# Side-chain swaps in a minibinder against a nematode protein-disulfide reductase

The target is a protein-disulfide reductase from a nematode.

Target sequence: MAEKLKGKTLMKVANGQSSKVNASEHLKNKVVALYFSAHWCPPCRSFTPVLKDFYEEVGDKDFEVIFVSFDRSEADLATYLNEAHGDWCYLPFGDPLIRELSELYNVQGIPALVVINPAGEVVTNNGRAEVMGQMSIPPSEVLKKWKADCGI

Starting binder, the first parent: DEEERRRRRWRERRRERFLPILEEMERNGVSSFRRLRSGVDDDAGFEAAYRRLLELYDRWDELFQQ

Here is the predicted structure of the unmutated complex.
């Protein structure tokens, strides 16, 4: 996993409720997609439902999404989660990891989907385009490719 | 067969997302694709329209990051 995430606590949505999970245990042996996004961003609002469809299709056994919010208030982050996001992980508003991860992975704009392996190395910086992909390429094939690139 | 059912299900999901993406783009001043939704009844025609949508989505993203 990424060194910055080691020993950290993430929020995880399950059945419409948030709970805390240990990042080291929860992300173990998974492909992780860092989703940099904000509710004020119109392209983000269009992409989030597509990512949710992707996530629901592949499940979270081998794969996890971490929403890294650039929202400007806790209320805006909560609104975005409730309106559009899947039952994945997120960083709470104000978490220093938000800036730390965006700097570590050199995120220049949003929406951005940075896919990393269990060691925290980048599999692709182009995950948004790969998720949106061609109509005939299902999410399971995309995840299979990412897992192959991860060595798992 | 399960793989074919997955492909059909995913294609239908993409169809469901097409119009909402166009509407969001129109709300933000990107309006050149309104006609793409008309008369696209077969899978090949819709797939071509979806590719065009993705090309403009990529340009839309660039326009908002400047």
């Amino acid at each position: 996993m990424a060194e910055k995430l080691k020993g950290k606590t993430l929020m995880k949505v399950a059945n419409g409720q948030s709970s805390k999970v240990n990042a080291s245990e929860h992300l173990k042996n998974k492909v992780v997609a860092l989703y940099f996004s904000a509710h004020w961003c119109p392209p983000c609002r269009s992409f989030t439902p597509v990512l949710k469809d992707f996530y629901e299709e592949v499940g979270d056994k081998d794969f996890e999404v971490i929403f890294v919010s650039f929202d400007r208030s806790e209320a805006d982050l909560a609104t975005y989660l409730n309106e559009a996001h899947g039952d994945w992980c997120y960083l709470p508003f104000g978490d220093p990891l938000i800036r730390e991860l965006s700097e570590l992975y050199n995120v220049q704009g949003i929406p951005a989907l940075v896919v990393i392996n269990p060691a925290g190395e980048v599999v692709t910086n182009n995950g948004r385009a790969e998720v949106m992909g061609q109509m005939s390429i299902p999410p399971s094939e995309v995840l299979k490719k990412w897992k192959a690139d991860c060595g798992i | 067969d399960e793989e074919e059912r997955r492909r059909r299900r995913w294609r239908e999901r993409r169809r469901e997302r097409f119009l909402p993406i166009l509407e969001e783009m129109e709300r933000n001043g990107v309006s050149s694709f309104r006609r793409l939704r008309s008369g696209v009844d077969d899978d090949a025609g819709f797939e071509a329209a979806y590719r065009r949508l993705l090309e403009l989505y990529d340009r839309w993203d660039e326009l908002f990051q400047q």

All structures and outcomes here are computed, not measured: the effect of each swap is inferred from how a structure prediction model judges the interface.

## R17N, N28G and E47Q

Does the binder bind the target better with R17N, N28G and E47Q together?

Result: No, much worse, by prediction. In the parent, R17 on helix 1 packs against the target's P49 and V50 and forms a salt bridge with its D53. N28, also on helix 1, packs on the target's P42, and E47 on helix 3 packs on its M135. With all three swapped, the model no longer places the binder confidently, so no new contacts can be read. Asparagine carries no charge to pair with D53, which may contribute, but the three swaps can't be separated.

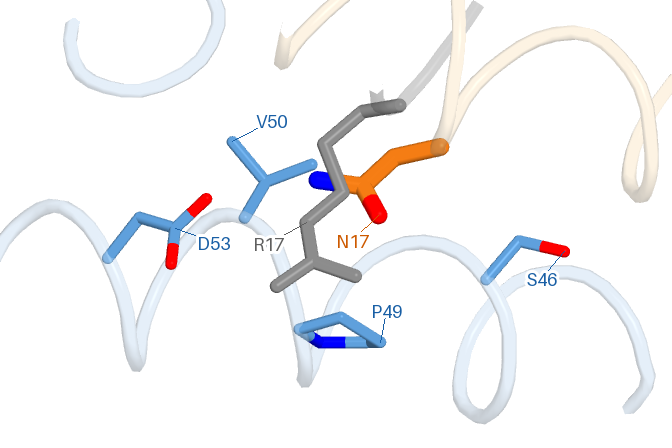
Close-up of R17N, with the old side chain gray, the new one orange, and the target's S46, P49, V50 and D53 blue. The close-ups each come from a single predicted structure, whose polar contacts are dashed; the text goes by what most predictions agree on, which may be fewer bonds.

## G45A

Categorise G45A: affinity-enhancing, affinity-reducing, or affinity-neutral.

Result: Affinity-neutral, as predicted. Residue 45 lies on helix 3 and has no steady contact with the target, as glycine or as alanine. The one recorded change is elsewhere: R14 of the binder loses a side-chain H-bond to the backbone of the target's M132. A small methyl group added away from the target probably has little to act on. The parent stays as it is.

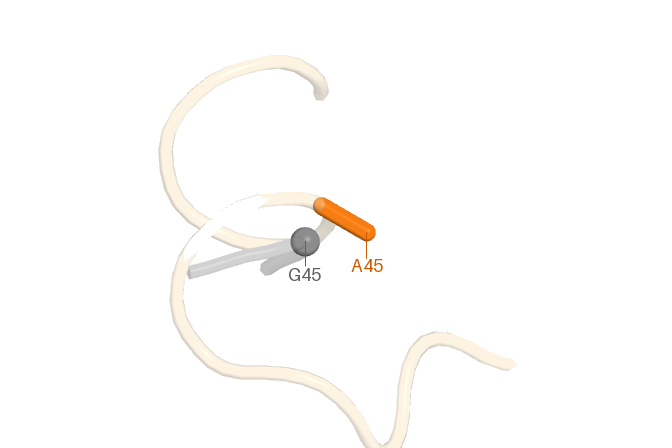
Close-up of G45A, where no target residue is near enough to be drawn.

## R11Y, R13N and R17K

Is the combination of R11Y, R13N and R17K an upgrade over the parent for binding?

Result: No, it's predicted to be a large downgrade. All three positions are on helix 1. In the parent, R11 packs on the target's M135, while R13 and R17 both form salt bridges with its D53; R17 also packs on P49 and V50. The mutant has no reliable predicted placement. R17K keeps the positive charge and R13N removes one, so a weakened pairing with D53 is a possible cause, though the blame can't be assigned to any one swap.

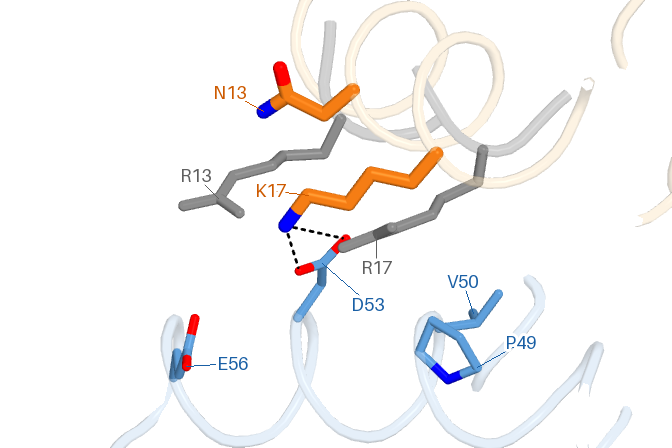
Close-up of R17K and R13N, with the target's P49, V50, D53 and E56.

## E3R, W10R and W60Y

True or false: E3R, W10R and W60Y together would cost the binder some of its binding to the target.

Result: True, and the predicted loss is large. E3 on helix 1 sits near the target's E141, negative beside negative. W10, on the same helix, packs on the target's D53, F54, P138 and P139. W60 on helix 3 packs on its P42, P43 and S46. The mutant's pose is too uncertain to show what replaces these contacts. E3R puts a positive charge near E141, which looks favorable on paper, while W10R gives up a broad aromatic surface beside prolines. That second change may matter more, but this mutant alone can't show it.

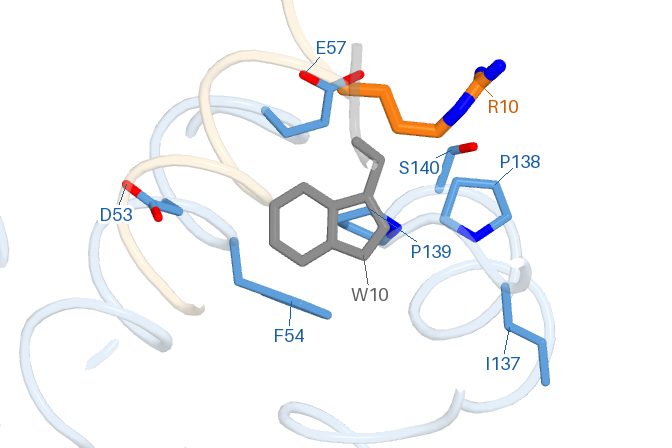
Close-up of W10R, laid onto the earlier design's pose, with the target's D53, F54, E57, I137, P138, P139 and S140.

## R14K, F46L and Y57I

What happens to binding in the mutant carrying R14K, F46L and Y57I?

Result: It likely goes down. R14 on helix 1 packs on the target's M132 and M135, and its side chain H-bonds to the backbone of V131 and M132. On helix 3, F46 packs on M135, and Y57 packs on P43, R128 and M132 while H-bonding to the backbone of P43. The mutant isn't placed confidently. Isoleucine has no polar group to keep the bond Y57 makes, which could be part of the loss; the shares of the three swaps remain unknown.

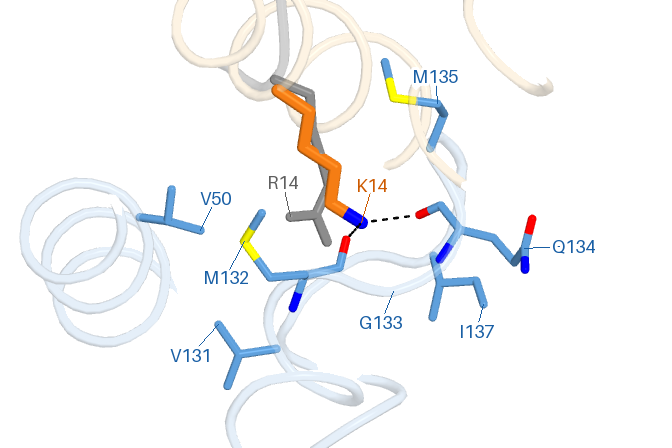
Close-up of R14K, with the target's V50, V131, M132, G133, Q134, M135 and I137.

## F46R

Does the binder bind the target better with F46R?

Result: No, it's predicted to be far worse. This swap stands alone, so the drop belongs to it. F46 on helix 3 packs on the target's M135 in the parent, and with arginine there the model loses confidence in the whole pose. A charged side chain is probably a poor substitute for a greasy ring facing methionine.

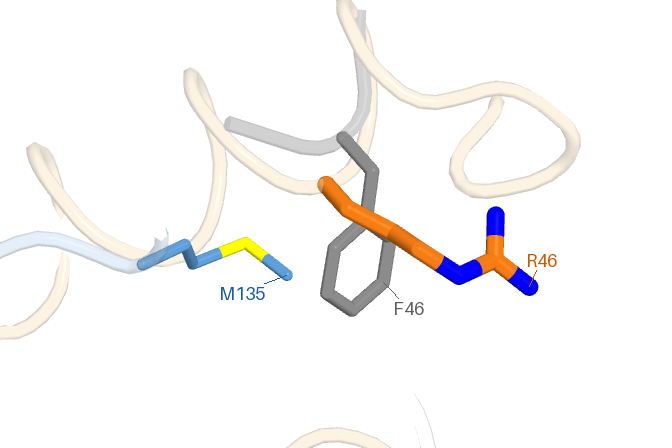
Close-up of F46R, laid onto the earlier design's pose, with the target's M135.

## W10L

Categorise W10L: affinity-enhancing, affinity-reducing, or affinity-neutral.

Result: Affinity-reducing, with a large predicted effect. W10 on helix 1 packs on the target's D53, F54, P138 and P139, and no confident placement survives its replacement. Leucine is also hydrophobic, so greasiness alone doesn't seem to be enough here. Tryptophan's greater size, its aromatic character or both may be what this surface needs.

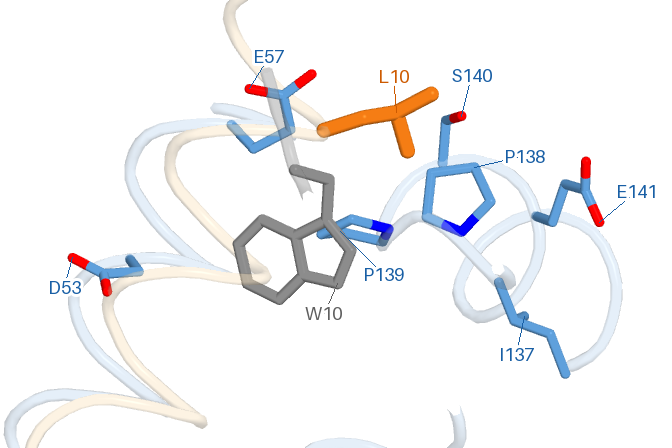
Close-up of W10L, laid onto the earlier design's pose, with the target's D53, E57, I137, P138, P139, S140 and E141.

## E47M, L54F and Q65L

Is the combination of E47M, L54F and Q65L an upgrade over the parent for binding?

Result: No, it's a large downgrade in the prediction. All three residues are on helix 3. E47 packs on the target's M135, L54 on its M132, and Q65 on its G109, with a side-chain H-bond to the backbone of I110. The mutant's pose can't be trusted. Leucine at 65 can't make that H-bond, which may hurt, but the other two swaps could be equally responsible.

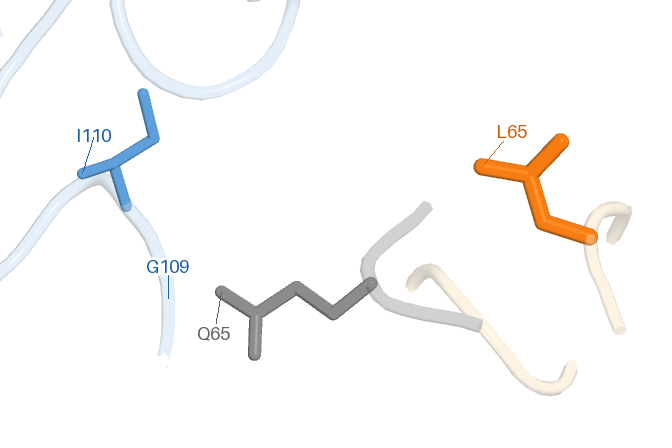
Close-up of Q65L, laid onto the earlier design's pose, with the target's G109 and I110.

## D61V

True or false: D61V would cost the binder some of its binding to the target.

Result: False; it gains binding, and by a large predicted margin. D61 on helix 3 forms a salt bridge with the target's R128. V61 gives that up and packs on P43, P111 and R128 instead. Nearby, the binder's F64 now also packs on the target's W40 and C41, while W60 loses its contact with S46. A hydrophobic side chain probably suits the prolines better than a charged one, and the binder's D58 still pairs with R128. D61V is carried forward into the new parent.

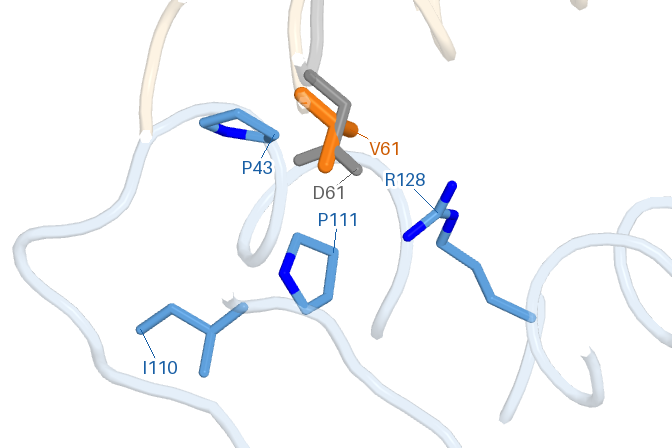
Close-up of D61V, with the target's P43, I110, P111 and R128.

## R6E

What happens to binding in the R6E mutant?

Result: It likely goes up. In the parent, R6 on helix 1 packs on the target's P138. E6 keeps that contact, also packs on S140, and H-bonds to both the side chain and the backbone of S140. It does sit near the target's E57, a like charge. Elsewhere, the binder's R13 gains a salt bridge with the target's E56, and R14 loses its bond to the backbone of V131. The new bonds to S140 may outweigh the repulsion from E57. R6E joins the parent.

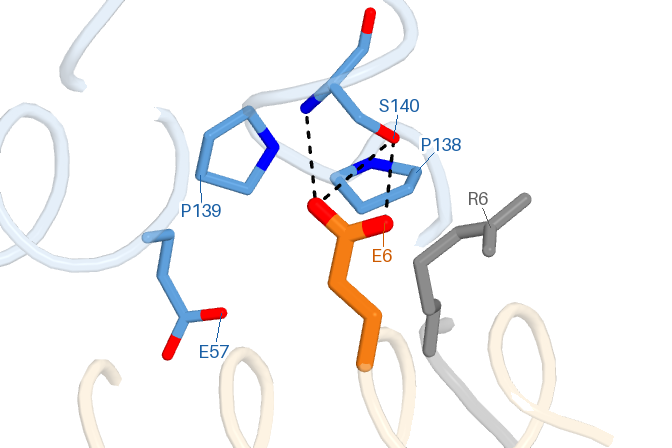
Close-up of R6E, with the target's E57, P138, P139 and S140.

## D1G, D58E and Q65N

Does the binder bind the target better with D1G, D58E and Q65N together?

Result: Yes, better, according to the prediction. The direct contacts hardly explain it. Residue 1, in a loop, has no steady target contact before or after. On helix 3, E58 keeps the salt bridge with the target's R128, and N65 keeps both its packing on G109 and its H-bond to the backbone of I110. Away from the swaps, the binder's W10 leaves D53 and F54 and packs on S136, so a small shift in the pose may be involved. The credit stays shared, and all three swaps enter the parent.

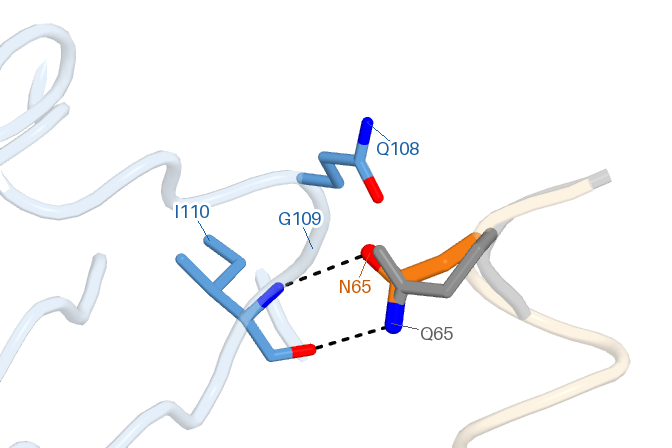
Close-up of Q65N, with the target's Q108, G109 and I110.

## R7I

Categorise R7I: affinity-enhancing, affinity-reducing, or affinity-neutral.

Result: Affinity-neutral, by prediction. R7 on helix 1 packs on the target's P138 and forms a salt bridge with its E141. I7 has no charge to offer E141 and makes only slight contact with P138. Since the outcome hardly moves, that salt bridge probably adds little to the predicted interface. The parent is unchanged.

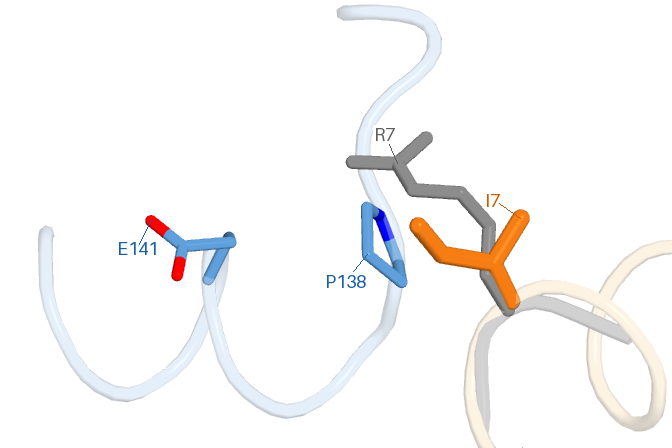
Close-up of R7I, with the target's P138 and E141.

## F64M

Is F64M an upgrade over the parent for binding?

Result: No, it's a predicted downgrade. F64 on helix 3 packs on the target's W40, C41, P42 and P43; M64 keeps only the two prolines. Helix 1 also changes its contacts: the binder's W10 regains D53 and F54 but leaves S136 and I137. Methionine is hydrophobic but has no ring, which may be why it covers this pocket less well.

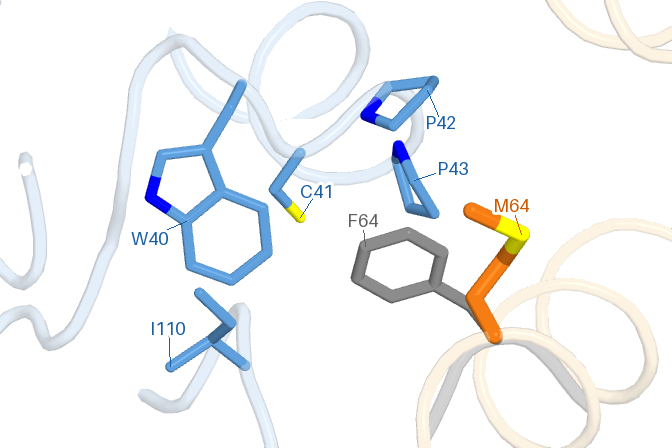
Close-up of F64M, with the target's W40, C41, P42, P43 and I110.

## F64L

True or false: F64L would cost the binder some of its binding to the target.

Result: True, binding is lost in the prediction. Of the four target residues that F64 packs on, L64 keeps only P43. The binder's R7 gains a side-chain H-bond to the backbone of S136, yet this doesn't rescue the mutant. As with methionine, the missing aromatic ring is a likely reason.

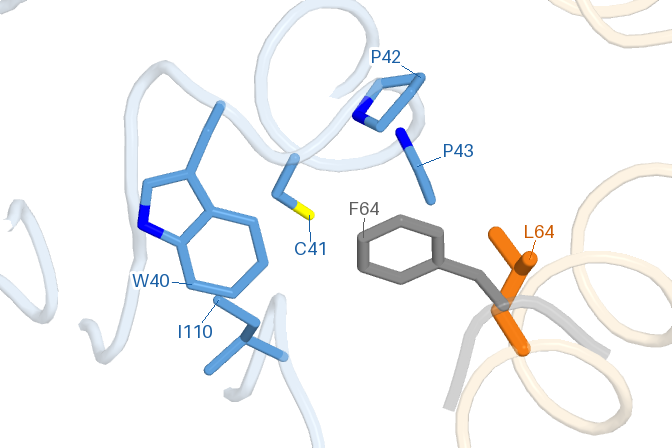
Close-up of F64L, with the target's W40, C41, P42, P43 and I110.

## W10L in the current parent

What happens to binding in the W10L mutant, now that the parent has changed?

Result: It likely goes down. W10 now packs on the target's S136, I137, P138 and P139, while L10 holds no steady contact at all. The binder's E6 also loses its H-bond to the backbone of S140. New packing by Y50 on M135 and by V61 on P43 doesn't make up for it. Leucine is probably too small to replace tryptophan here, even with this pose placed more securely than in the earlier W10L mutant.

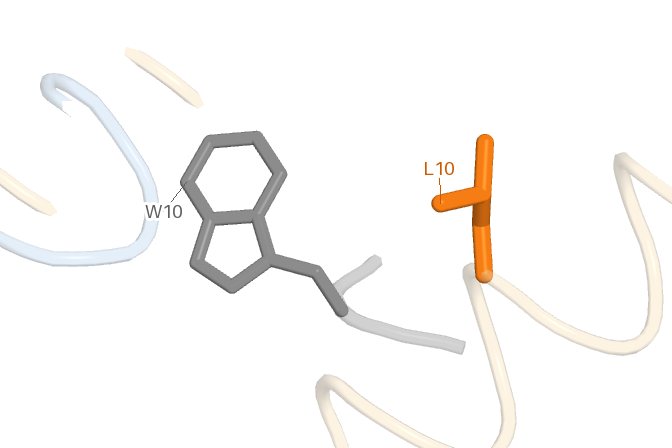
Close-up of W10L, with the old binder laid onto the new pose and no target residue near enough to be drawn.

## E6K

Does the binder bind the target better with E6K?

Result: No, worse, as modelled. E6 on helix 1 packs on the target's E57 and S140 and makes two H-bonds to S140. K6 packs only on P138. Lysine's charge is opposite to that of E57, yet no salt bridge appears. Losing the S140 bonds is the likelier cause, though contacts also shift around W10, R11 and R14.

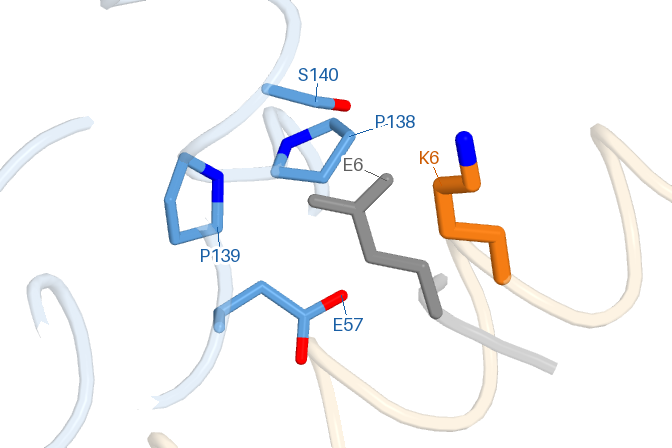
Close-up of E6K, with the target's E57, P138, P139 and S140.

## N65S

Categorise N65S: affinity-enhancing, affinity-reducing, or affinity-neutral.

Result: Affinity-reducing, by prediction. N65, near the end of helix 3, packs on the target's G109 and H-bonds to the backbone of I110. S65 only grazes Q108, G109 and I110, and the H-bond is gone. Serine is polar too, but its shorter side chain may not reach.

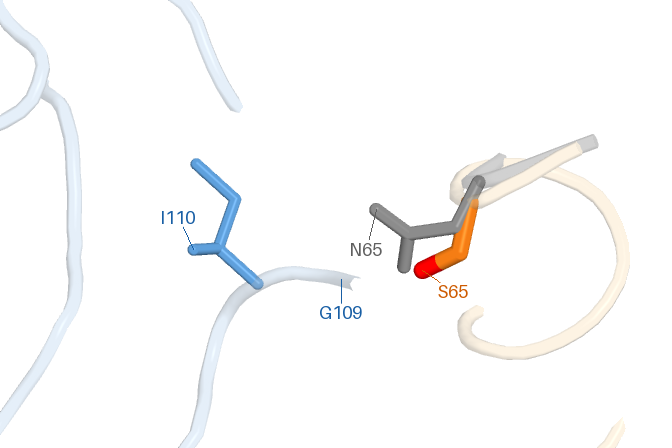
Close-up of N65S, with the target's G109 and I110.

## E24G

Is E24G an upgrade over the parent for binding?

Result: No, it's a large downgrade in the prediction. E24 on helix 1 forms a salt bridge with the target's R45; G24 merely brushes S46. The binder's P20 and I21 gain packing on P49 and V50, but E6 loses its H-bond to the backbone of S140. Glycine has no side chain to carry a charge to R45, which probably accounts for at least part of the drop.

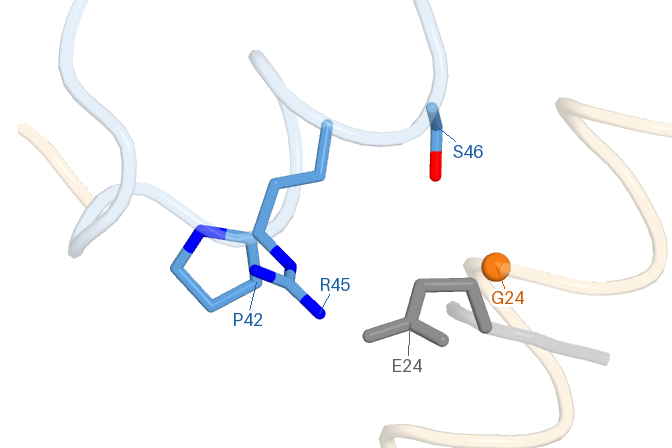
Close-up of E24G, with the target's P42, R45 and S46.

## The final design

The best design carries D1G, R6E, D58E, D61V and Q65N, and is predicted to bind far better than the start.

Final sequence: GEEERERRRWRERRRERFLPILEEMERNGVSSFRRLRSGVDDDAGFEAAYRRLLELYERWVELFNQ

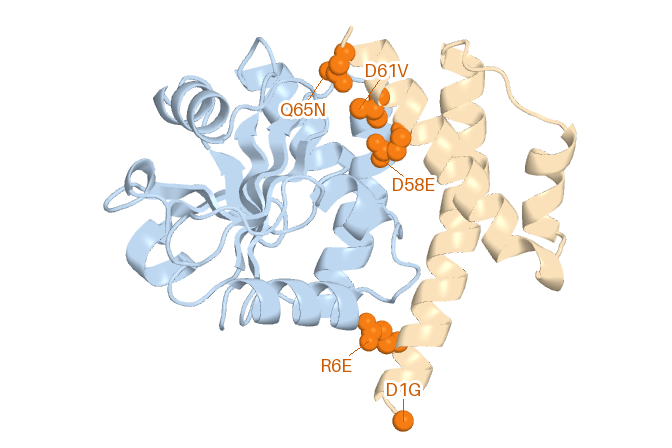
The whole final complex, with the target pale blue, the binder pale orange, and the side chains that differ from the start shown as orange spheres.

## What this target wants from a binder

The predictions favor large aromatic side chains at two binder positions. W10 covers the target's stretch from S136 to P139, and leucine fails there in both parents. F64 covers W40 to P43, and neither methionine nor leucine replaces it. Position 46 also appears to want a hydrophobic residue: arginine fails badly there, though only in the starting design.

At position 61, beside P111 and R128, the predictions favor valine over aspartate. An available salt bridge isn't always the best use of a position, and R7I makes a similar point, since losing its pairing with E141 costs almost nothing.

Some polar contacts do seem to matter. Position 6 favors glutamate, which bonds to S140, over arginine or lysine. Position 65 favors a side chain that reaches the backbone of I110: asparagine does, serine falls short. Position 24 favors glutamate facing R45 over glycine.

Other lessons are less certain. R13 and R17 pair with the target's D53, and E58 with R128, but those positions were changed only alongside others. Keeping their charges is sensible rather than proven.

What to avoid, on these predictions, is trimming the aromatics at 10 and 64, placing a charge at 46, shortening the side chain at 65, or choosing a residue by charge matching alone.